User: The target is a bacterial helix-turn-helix transcriptional regulator: MENFHHTGGCPIRDVLSKLGDKWTMLIMVTLKTNGTMRFCDIQKTIGDISQRMLTVTLRSLETDGLVIRKVYAEVPPRVEYSLTEMGHSLMPHIESLVGWALEHMADILERRGVQQEVD

The starting binder is a nanobody: QVQLVESGGGMVQPGGSLRLSCAASGFDFNYFLMSWVRRAPGKGPEWVSSILQVFGHILYADSVKGRFTISRDNAKNTLYLQMNSLKPEDTALYYCAKHLFLGGAGDVDWGQGTQVTVSS

Folding the sequences together gives this model.
Amino acid sequence: MENFHHTGGCPIRDVLSKLGDKWTMLIMVTLKTNGTMRFCDIQKTIGDISQRMLTVTLRSLETDGLVIRKVYAEVPPRVEYSLTEMGHSLMPHIESLVGWALEHMADILERRGVQQEVD
Amino acid sequence: QVQLVESGGGMVQPGGSLRLSCAASGFDFNYFLMSWVRRAPGKGPEWVSSILQVFGHILYADSVKGRFTISRDNAKNTLYLQMNSLKPEDTALYYCAKHLFLGGAGDVDWGQGTQVTVSS
Repeated sequence: MENFHHTGGCPIRDVLSKLGDKWTMLIMVTLKTNGTMRFCDIQKTIGDISQRMLTVTLRSLETDGLVIRKVYAEVPPRVEYSLTEMGHSLMPHIESLVGWALEHMADILERRGVQQEVD
Repeated sequence: QVQLVESGGGMVQPGGSLRLSCAASGFDFNYFLMSWVRRAPGKGPEWVSSILQVFGHILYADSVKGRFTISRDNAKNTLYLQMNSLKPEDTALYYCAKHLFLGGAGDVDWGQGTQVTVSS
């Protein structure tokens, strides 16, 4: 109960906000699918994410304990990313929500009256 | 740089078939919701079909179920739409679209479109 009045926001809201972040789910599903990856390989897989945005998103995921960053002492140093156990445990919930959204996508879009924005 | 290039449109008689292609570059399309959307003359856009391969989902609009099949060739990074039993009401400009998973309208990349005309 004490933590719900923390100035940093509600813990439930903080977890759920990851589901709405533009790049977070793509990065997580990429790591789930491919396992351990280097920064450049993640960027190549997604294609249209900037280096800055990938850096910011990976740092946020690392801070929240969803991604682990490993540094190997090589010349130059090798840095790799993978999902943590907590990150892996979140993935089935993401997959279920995506499935629900896709099952209702046509109905939702029809109610909006927009299938494509054309100018 | 994301590019989507549609091809395979043309003129065909009712009951005919066409296969549309969408060659994608600059991204791995299996990680994105990829869609076919069509726009008939004087009408707004109409969603036709989508695939989100990494989650194993394929969807069709009711108007095309059983007649159209979406598929992909990963080696060529190319999306296909096989259109069978074509009807005059299928006449439209067909677009390939790449959606960012949770993006808004500004996070959709469109191809140029390919014209399909079904008439006797």

Where is the site?

Model: It is mostly helical, drawing on target residues from Leu19 to Asn34, Lys44 to Ile46 and Met91 to Glu103, plus loop residues Gly47 and Asp48. All structures and binding outcomes here are computed, not measured. The starting nanobody has no reliable pose. Numbering runs sequentially along each chain, without an antibody scheme.

User: The first variant changes nanobody Phe29 to Leu in CDR1 and Ala105 to Ser in CDR3. Where does its predicted binding stand against the start, our baseline?

Model: About level, so neither edit is kept. Leu29 makes no stable contact, and Ser105 only grazes target Glu117.

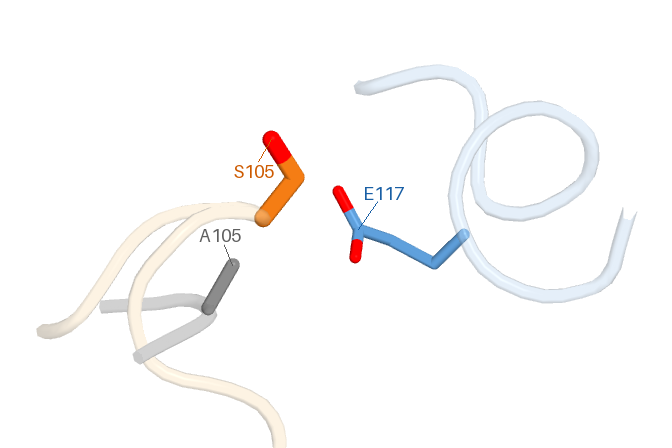
Ala105 to Ser near target Glu117, with the old side chain gray, the new one orange and the target blue. Here and below, any dashes link polar atoms that lie close in one sampled model; the text counts only contacts that most of the models share.

User: Is His57 to Arg in CDR2, with Ala105 to Pro, a stronger or weaker predicted binder?

Model: Stronger, and it becomes the baseline. Arg57 lies against target Gly99 and Leu102, while Pro105 has no lasting contact. Arginine may supply reach and proline may stiffen CDR3, but their effects cannot be separated.

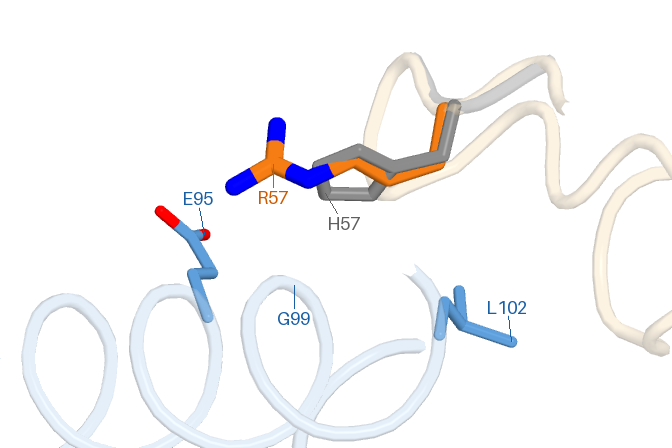
His57 to Arg, with target Glu95, Gly99 and Leu102.

User: Asp28 in CDR1 grazes target Thr45, and Phe55 in CDR2 rests on target Val29, Glu95 and Val98. Does Asp28 to Leu with Phe55 to Lys enhance predicted affinity?

Model: No, it falls sharply, and no reliable pose remains. Putting a charge against two valines may be costly, though the Asp28 edit could contribute.

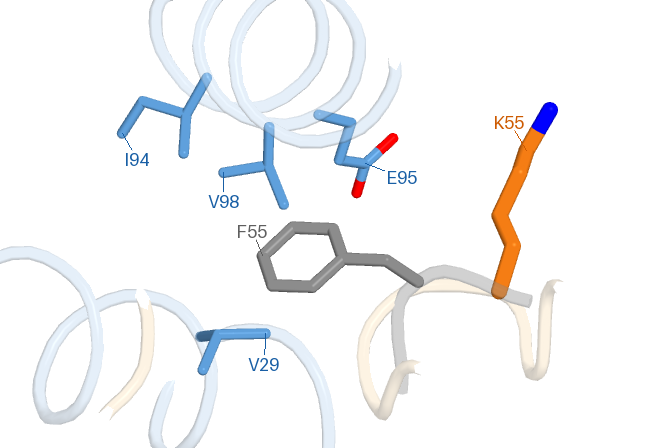
Phe55 to Lys laid onto the earlier pose, with target Val29, Glu95 and Val98.

User: Leu59 in CDR2 contacts target Leu102. Where does Leu59 to Trp stand in predicted binding?

Model: Behind the baseline, with no dependable placement. The bulky indole may not fit where the two leucines meet.

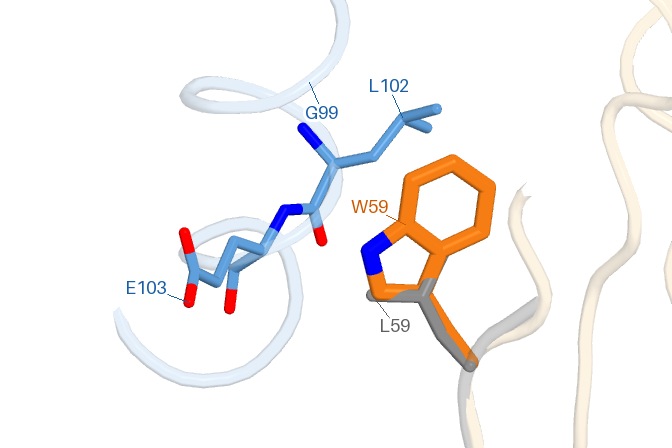
Leu59 to Trp laid onto the earlier pose, with target Gly99, Leu102 and Glu103.

User: Leu100 in CDR3 sits against target Lys22 and Trp23. Is Leu100 to Trp with Phe55 to Ile predicted to be stronger or weaker?

Model: Weaker, and the pose is uncertain. Isoleucine may cover less of the valine patch, tryptophan may crowd its neighbours, or both.

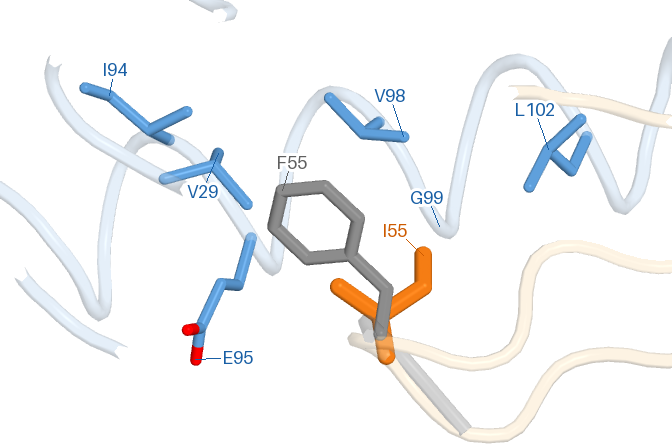
Phe55 to Ile, with target Val29, Glu95 and Val98.

User: Leu33 in CDR1 touches target Leu102. Does Leu33 to Asn with Phe55 to Met enhance computed affinity?

Model: No, it is comparable, and the baseline stays. The pose shifts: Met55 meets target Pro92 and Glu95, with a backbone hydrogen bond to the latter, while Asn33 grazes target Val98. Nanobody Trp47 moves from target Met105 and Ala106 to Leu102. Nanobody Leu52 and Val54 gain contacts as Phe32 loses one, so gains and losses may cancel.

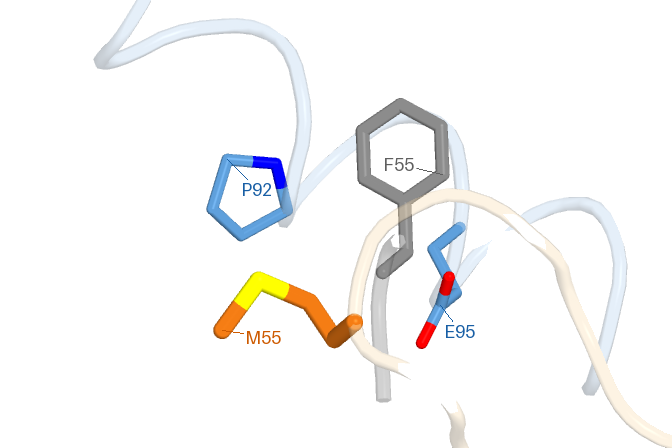
Phe55 to Met, with the old binder laid onto the new pose beside target Pro92 and Glu95.

User: Where does modelled binding stand with Phe55 to Lys and Leu100 to Gln, which alter the contacts at the target's valines and at its Lys22 and Trp23?

Model: Far behind the baseline, without a credible pose. Both variants carrying Lys55 fare very poorly, suggesting that this spot prefers a nonpolar side chain, although neither isolates the edit.

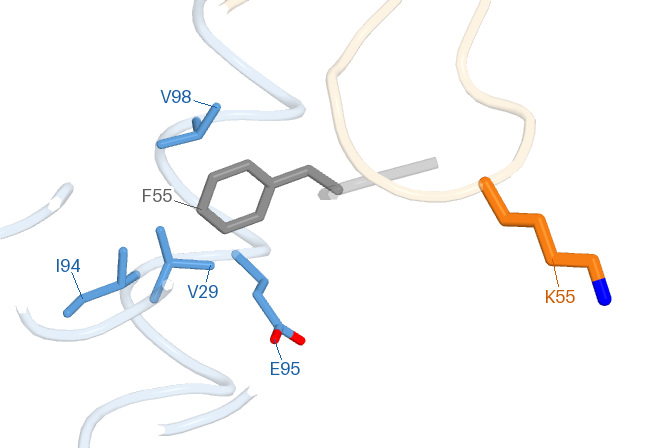
Phe55 to Lys superimposed on the earlier pose, with target Val29, Ile94, Glu95 and Val98.

User: Phe101 in CDR3 leans on target Met25. Is Leu100 to Glu with Phe101 to Asn expected to bind more strongly or more weakly?

Model: More weakly, with no settled pose. Making two adjacent hydrophobic residues polar probably removes useful packing against this helix.

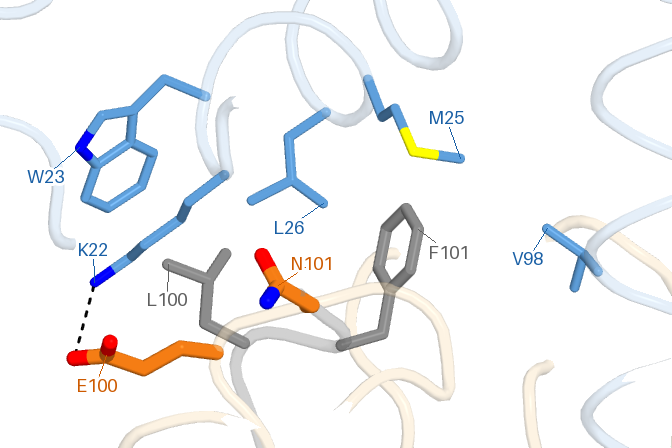
Leu100 to Glu and Phe101 to Asn, with target Lys22, Trp23 and Met25.

User: Tyr31 in CDR1 touches target Thr30, Thr33 and Thr45 and hydrogen-bonds to Asn34. Does Tyr31 to Ile enhance predicted affinity?

Model: Yes, and it is carried forward. Ile31 nestles against target Leu26, Val29, Thr45 and Ile46, and this largely nonpolar packing apparently outweighs the lost hydrogen bond. Nanobody Asp28 also settles onto target Thr45, while Arg57 loses target Gly99.

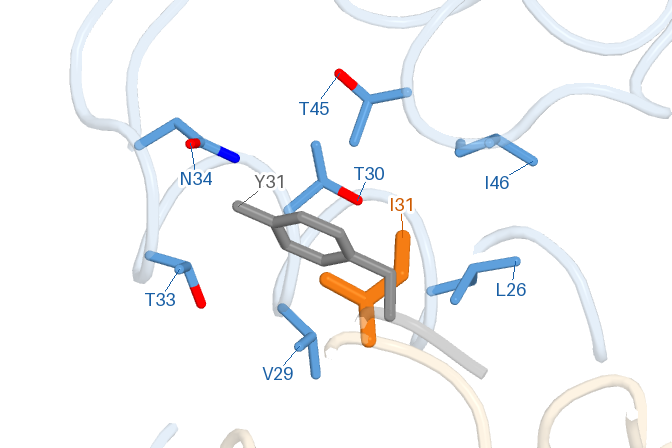
Tyr31 to Ile, with target Leu26, Val29, Asn34, Thr45 and Ile46.

User: Arg57 still touches target Leu102. Where does Arg57 to Thr stand in computed binding?

Model: Behind the baseline. Thr57 touches the same leucine, so the contacts do not explain the drop. Its shorter reach may matter.

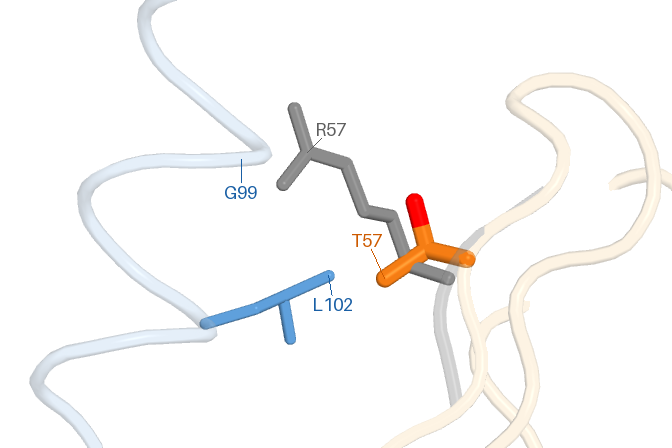
Arg57 to Thr, with target Gly99 and Leu102.

User: Phe32 in CDR1 lies against target Leu26 and Ile46. Is Phe32 to Tyr a stronger or weaker predicted binder?

Model: Stronger, making it the new baseline. Tyr32 keeps the contact with target Leu26 and hydrogen-bonds to the backbone of Ile46. The added hydroxyl likely provides a polar anchor without sacrificing the ring.

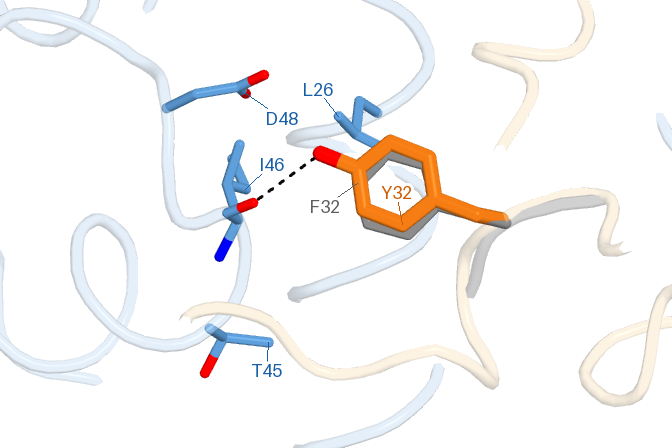
Phe32 to Tyr, with target Leu26, Thr45, Ile46 and Asp48.

User: Leu100 now contacts target Lys22 and Leu26. Does Leu100 to Ile enhance modelled affinity?

Model: No, it is comparable, and the baseline holds. Ile100 touches the same residues, as might be expected of an equally sized hydrophobe, though nanobody Val54 loses target Thr33.

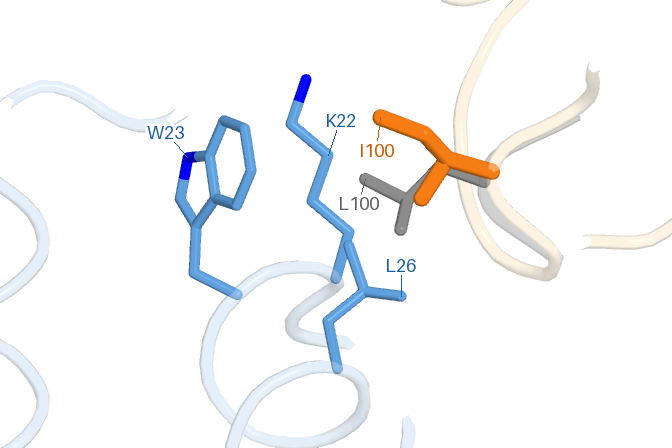
Leu100 to Ile, with target Lys22, Trp23 and Leu26.

User: The nanobody's own Leu102, in CDR3, touches target Met25. Where does Leu102 to Ile stand in predicted binding?

Model: Level with the baseline, so it is not kept. Ile102 retains target Met25 and adds Lys22, but the extra contact brings no evident benefit.

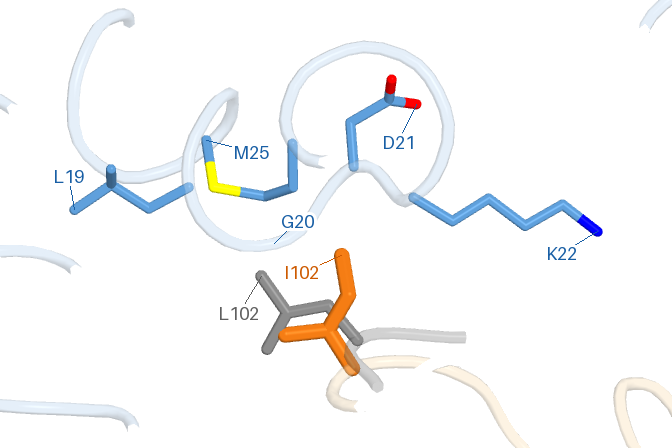
Nanobody Leu102 to Ile, with target Lys22 and Met25.

User: Phe29 has no stable contact, while Val54 in CDR2 meets target Val29 and Thr33. Is Phe29 to Leu with Val54 to Ala computed to be stronger or weaker?

Model: Stronger, and both edits are kept. Leu29 still lacks a steady partner, and Ala54 only brushes target Val29, Lys32 and Thr33. The contacts offer no clear explanation. Smaller side chains might let the loops settle, but neither edit can take the credit alone.

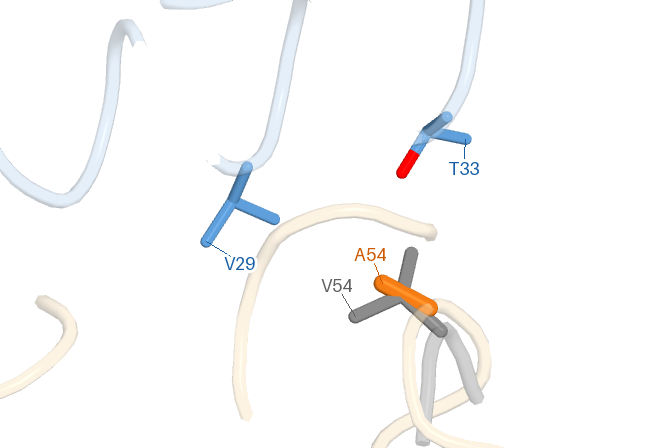
Val54 to Ala, with target Val29 and Thr33.

User: His99 in CDR3 has no lasting contact, and Leu100 touches target Lys22 and Leu26. Does His99 to Arg with Leu100 to Ile enhance predicted affinity?

Model: Yes, and the pair joins the baseline. Ile100 keeps both contacts and adds target Trp23, while Arg99 has no steady partner. Since Ile100 alone makes little difference on an earlier baseline, Arg99 may help indirectly, perhaps by shaping the loop.

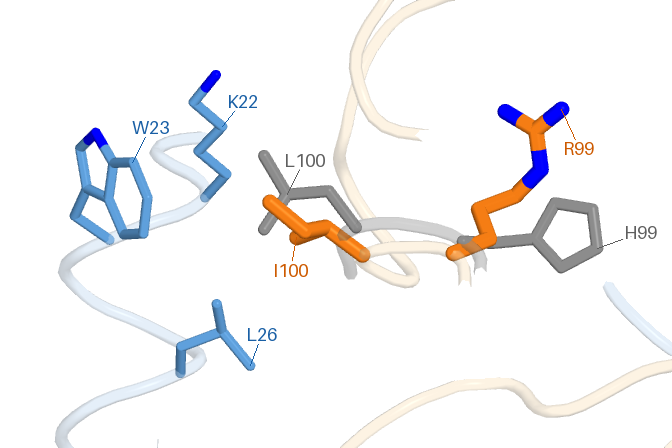
His99 to Arg and Leu100 to Ile, with target Lys22, Trp23 and Leu26.

User: Lys98 in CDR3 forms a salt bridge with target Asp48. Where does Lys98 to Leu stand in modelled binding?

Model: Behind the baseline. Leu98 makes no stable contact, and nanobody Ile100 loses target Trp23. The missing charge pair is the likely cause.

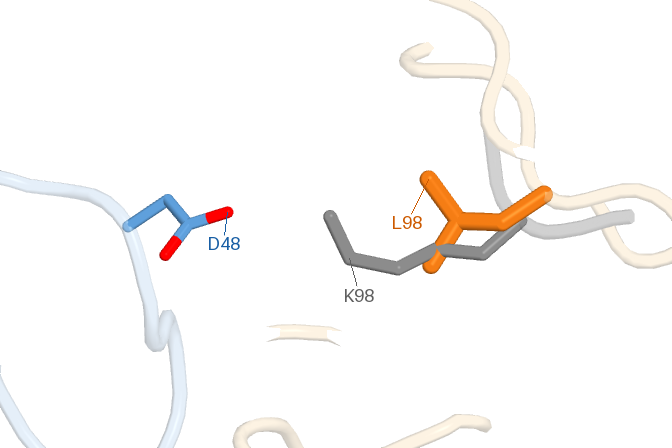
Lys98 to Leu, with target Asp48.

User: Arg57 now lies on target Gly99 and Leu102 and forms a salt bridge with Glu103. Is Arg57 to Leu predicted to be stronger or weaker?

Model: Neither, about on par, so arginine stays. Leu57 contacts target Val98 and Gly99, while nanobody Val2 loses target Asp48. Packing may make up for the salt bridge here, something the smaller threonine may be less able to offer.

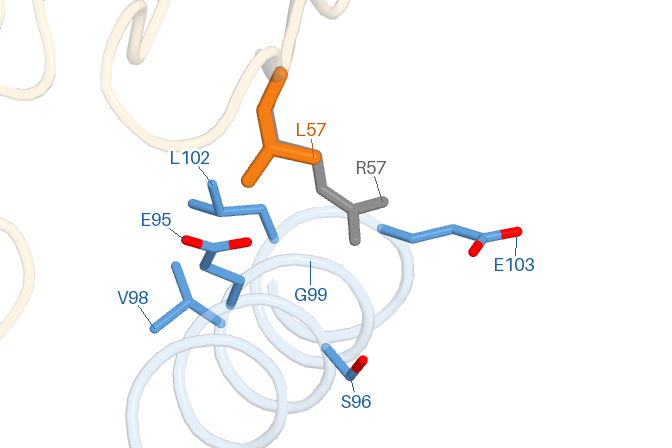
Arg57 to Leu, with target Val98, Gly99, Leu102 and Glu103.

User: Ile31 sits against target Leu26, Val29, Thr45 and Ile46. Does Ile31 to Tyr enhance computed affinity?

Model: No, it is greatly diminished. Tyr31 regains its hydrogen bond to target Asn34 and touches Val29, Thr33 and Thr45, but leaves Leu26 and Ile46. Nanobody Val2, Tyr32 and Ile100 also lose contacts, suggesting that the larger ring disturbs the wider fit.

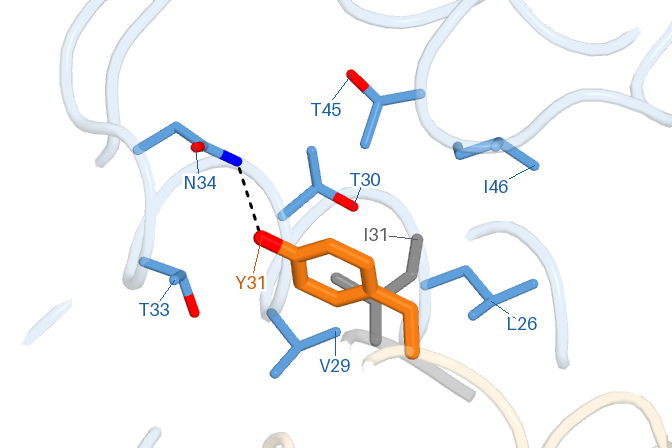
Ile31 to Tyr, with target Leu26, Val29, Thr33, Asn34 and Ile46.

User: Leu52 in CDR2 only brushes target Val98 and Leu102. Where does predicted binding stand if Leu52 to Tyr accompanies Ile31 to Tyr?

Model: Far behind the baseline. Tyr52 now rests on both residues, and Tyr31 again bonds to target Asn34 while missing Leu26 and Ile46. Nanobody Tyr32 and Phe55 gain contacts, but Val2, Asp28 and Phe101 lose some. The added packing apparently cannot offset Tyr31.

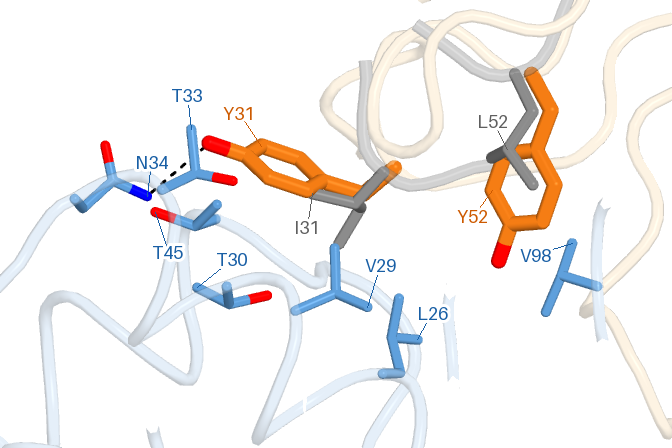
Ile31 to Tyr and Leu52 to Tyr, with target Val29, Asn34, Thr45 and Val98.

User: Which design is best overall?

Model: The one carrying Leu29, Ile31, Tyr32, Ala54, Arg57, Arg99, Ile100 and Pro105. It is predicted to bind far better than the start, with a confidently modelled interface.

Its sequence is: QVQLVESGGGMVQPGGSLRLSCAASGFDLNIYLMSWVRRAPGKGPEWVSSILQAFGRILYADSVKGRFTISRDNAKNTLYLQMNSLKPEDTALYYCAKRIFLGGPGDVDWGQGTQVTVSS

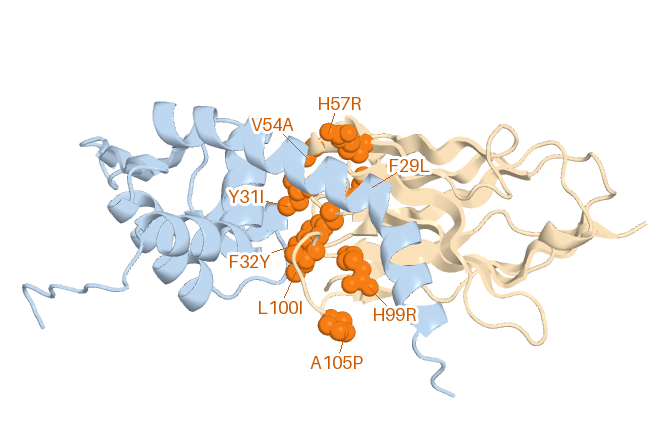
The final complex, with the target pale blue, the binder pale orange and side chains that differ from the start as orange spheres.

User: What does this target want from a binder?

Model: The predictions favor hydrophobic packing on its helices, supported by a few polar anchors. The clearest preferences come from single edits: compact, nonpolar Ile31 against target Leu26, Val29 and Ile46; Tyr32 bonding to the target's Ile46 backbone; and positively charged Lys98 opposite target Asp48. Position 57, beside target Gly99, accepts arginine or leucine.

Evidence mostly from paired edits favors keeping Phe55 on target Val29 and Val98, and hydrophobic residues at nanobody positions 100 to 102 along the target's Lys22 to Leu26 stretch. Nanobody Leu33 and Leu59 cover target Leu102. The final model also has a backbone hydrogen bond from Asp28 to target Thr45 and a salt bridge from Asp107 to target Lys22, neither tested alone.

The predictions argue against tyrosine at nanobody position 31, threonine at 57, tryptophan at 59 and leucine at 98, and more tentatively against lysine at 55 or polar residues at 100 and 101. An extra hydrogen bond or contact is not expected to help if it displaces the central nonpolar packing.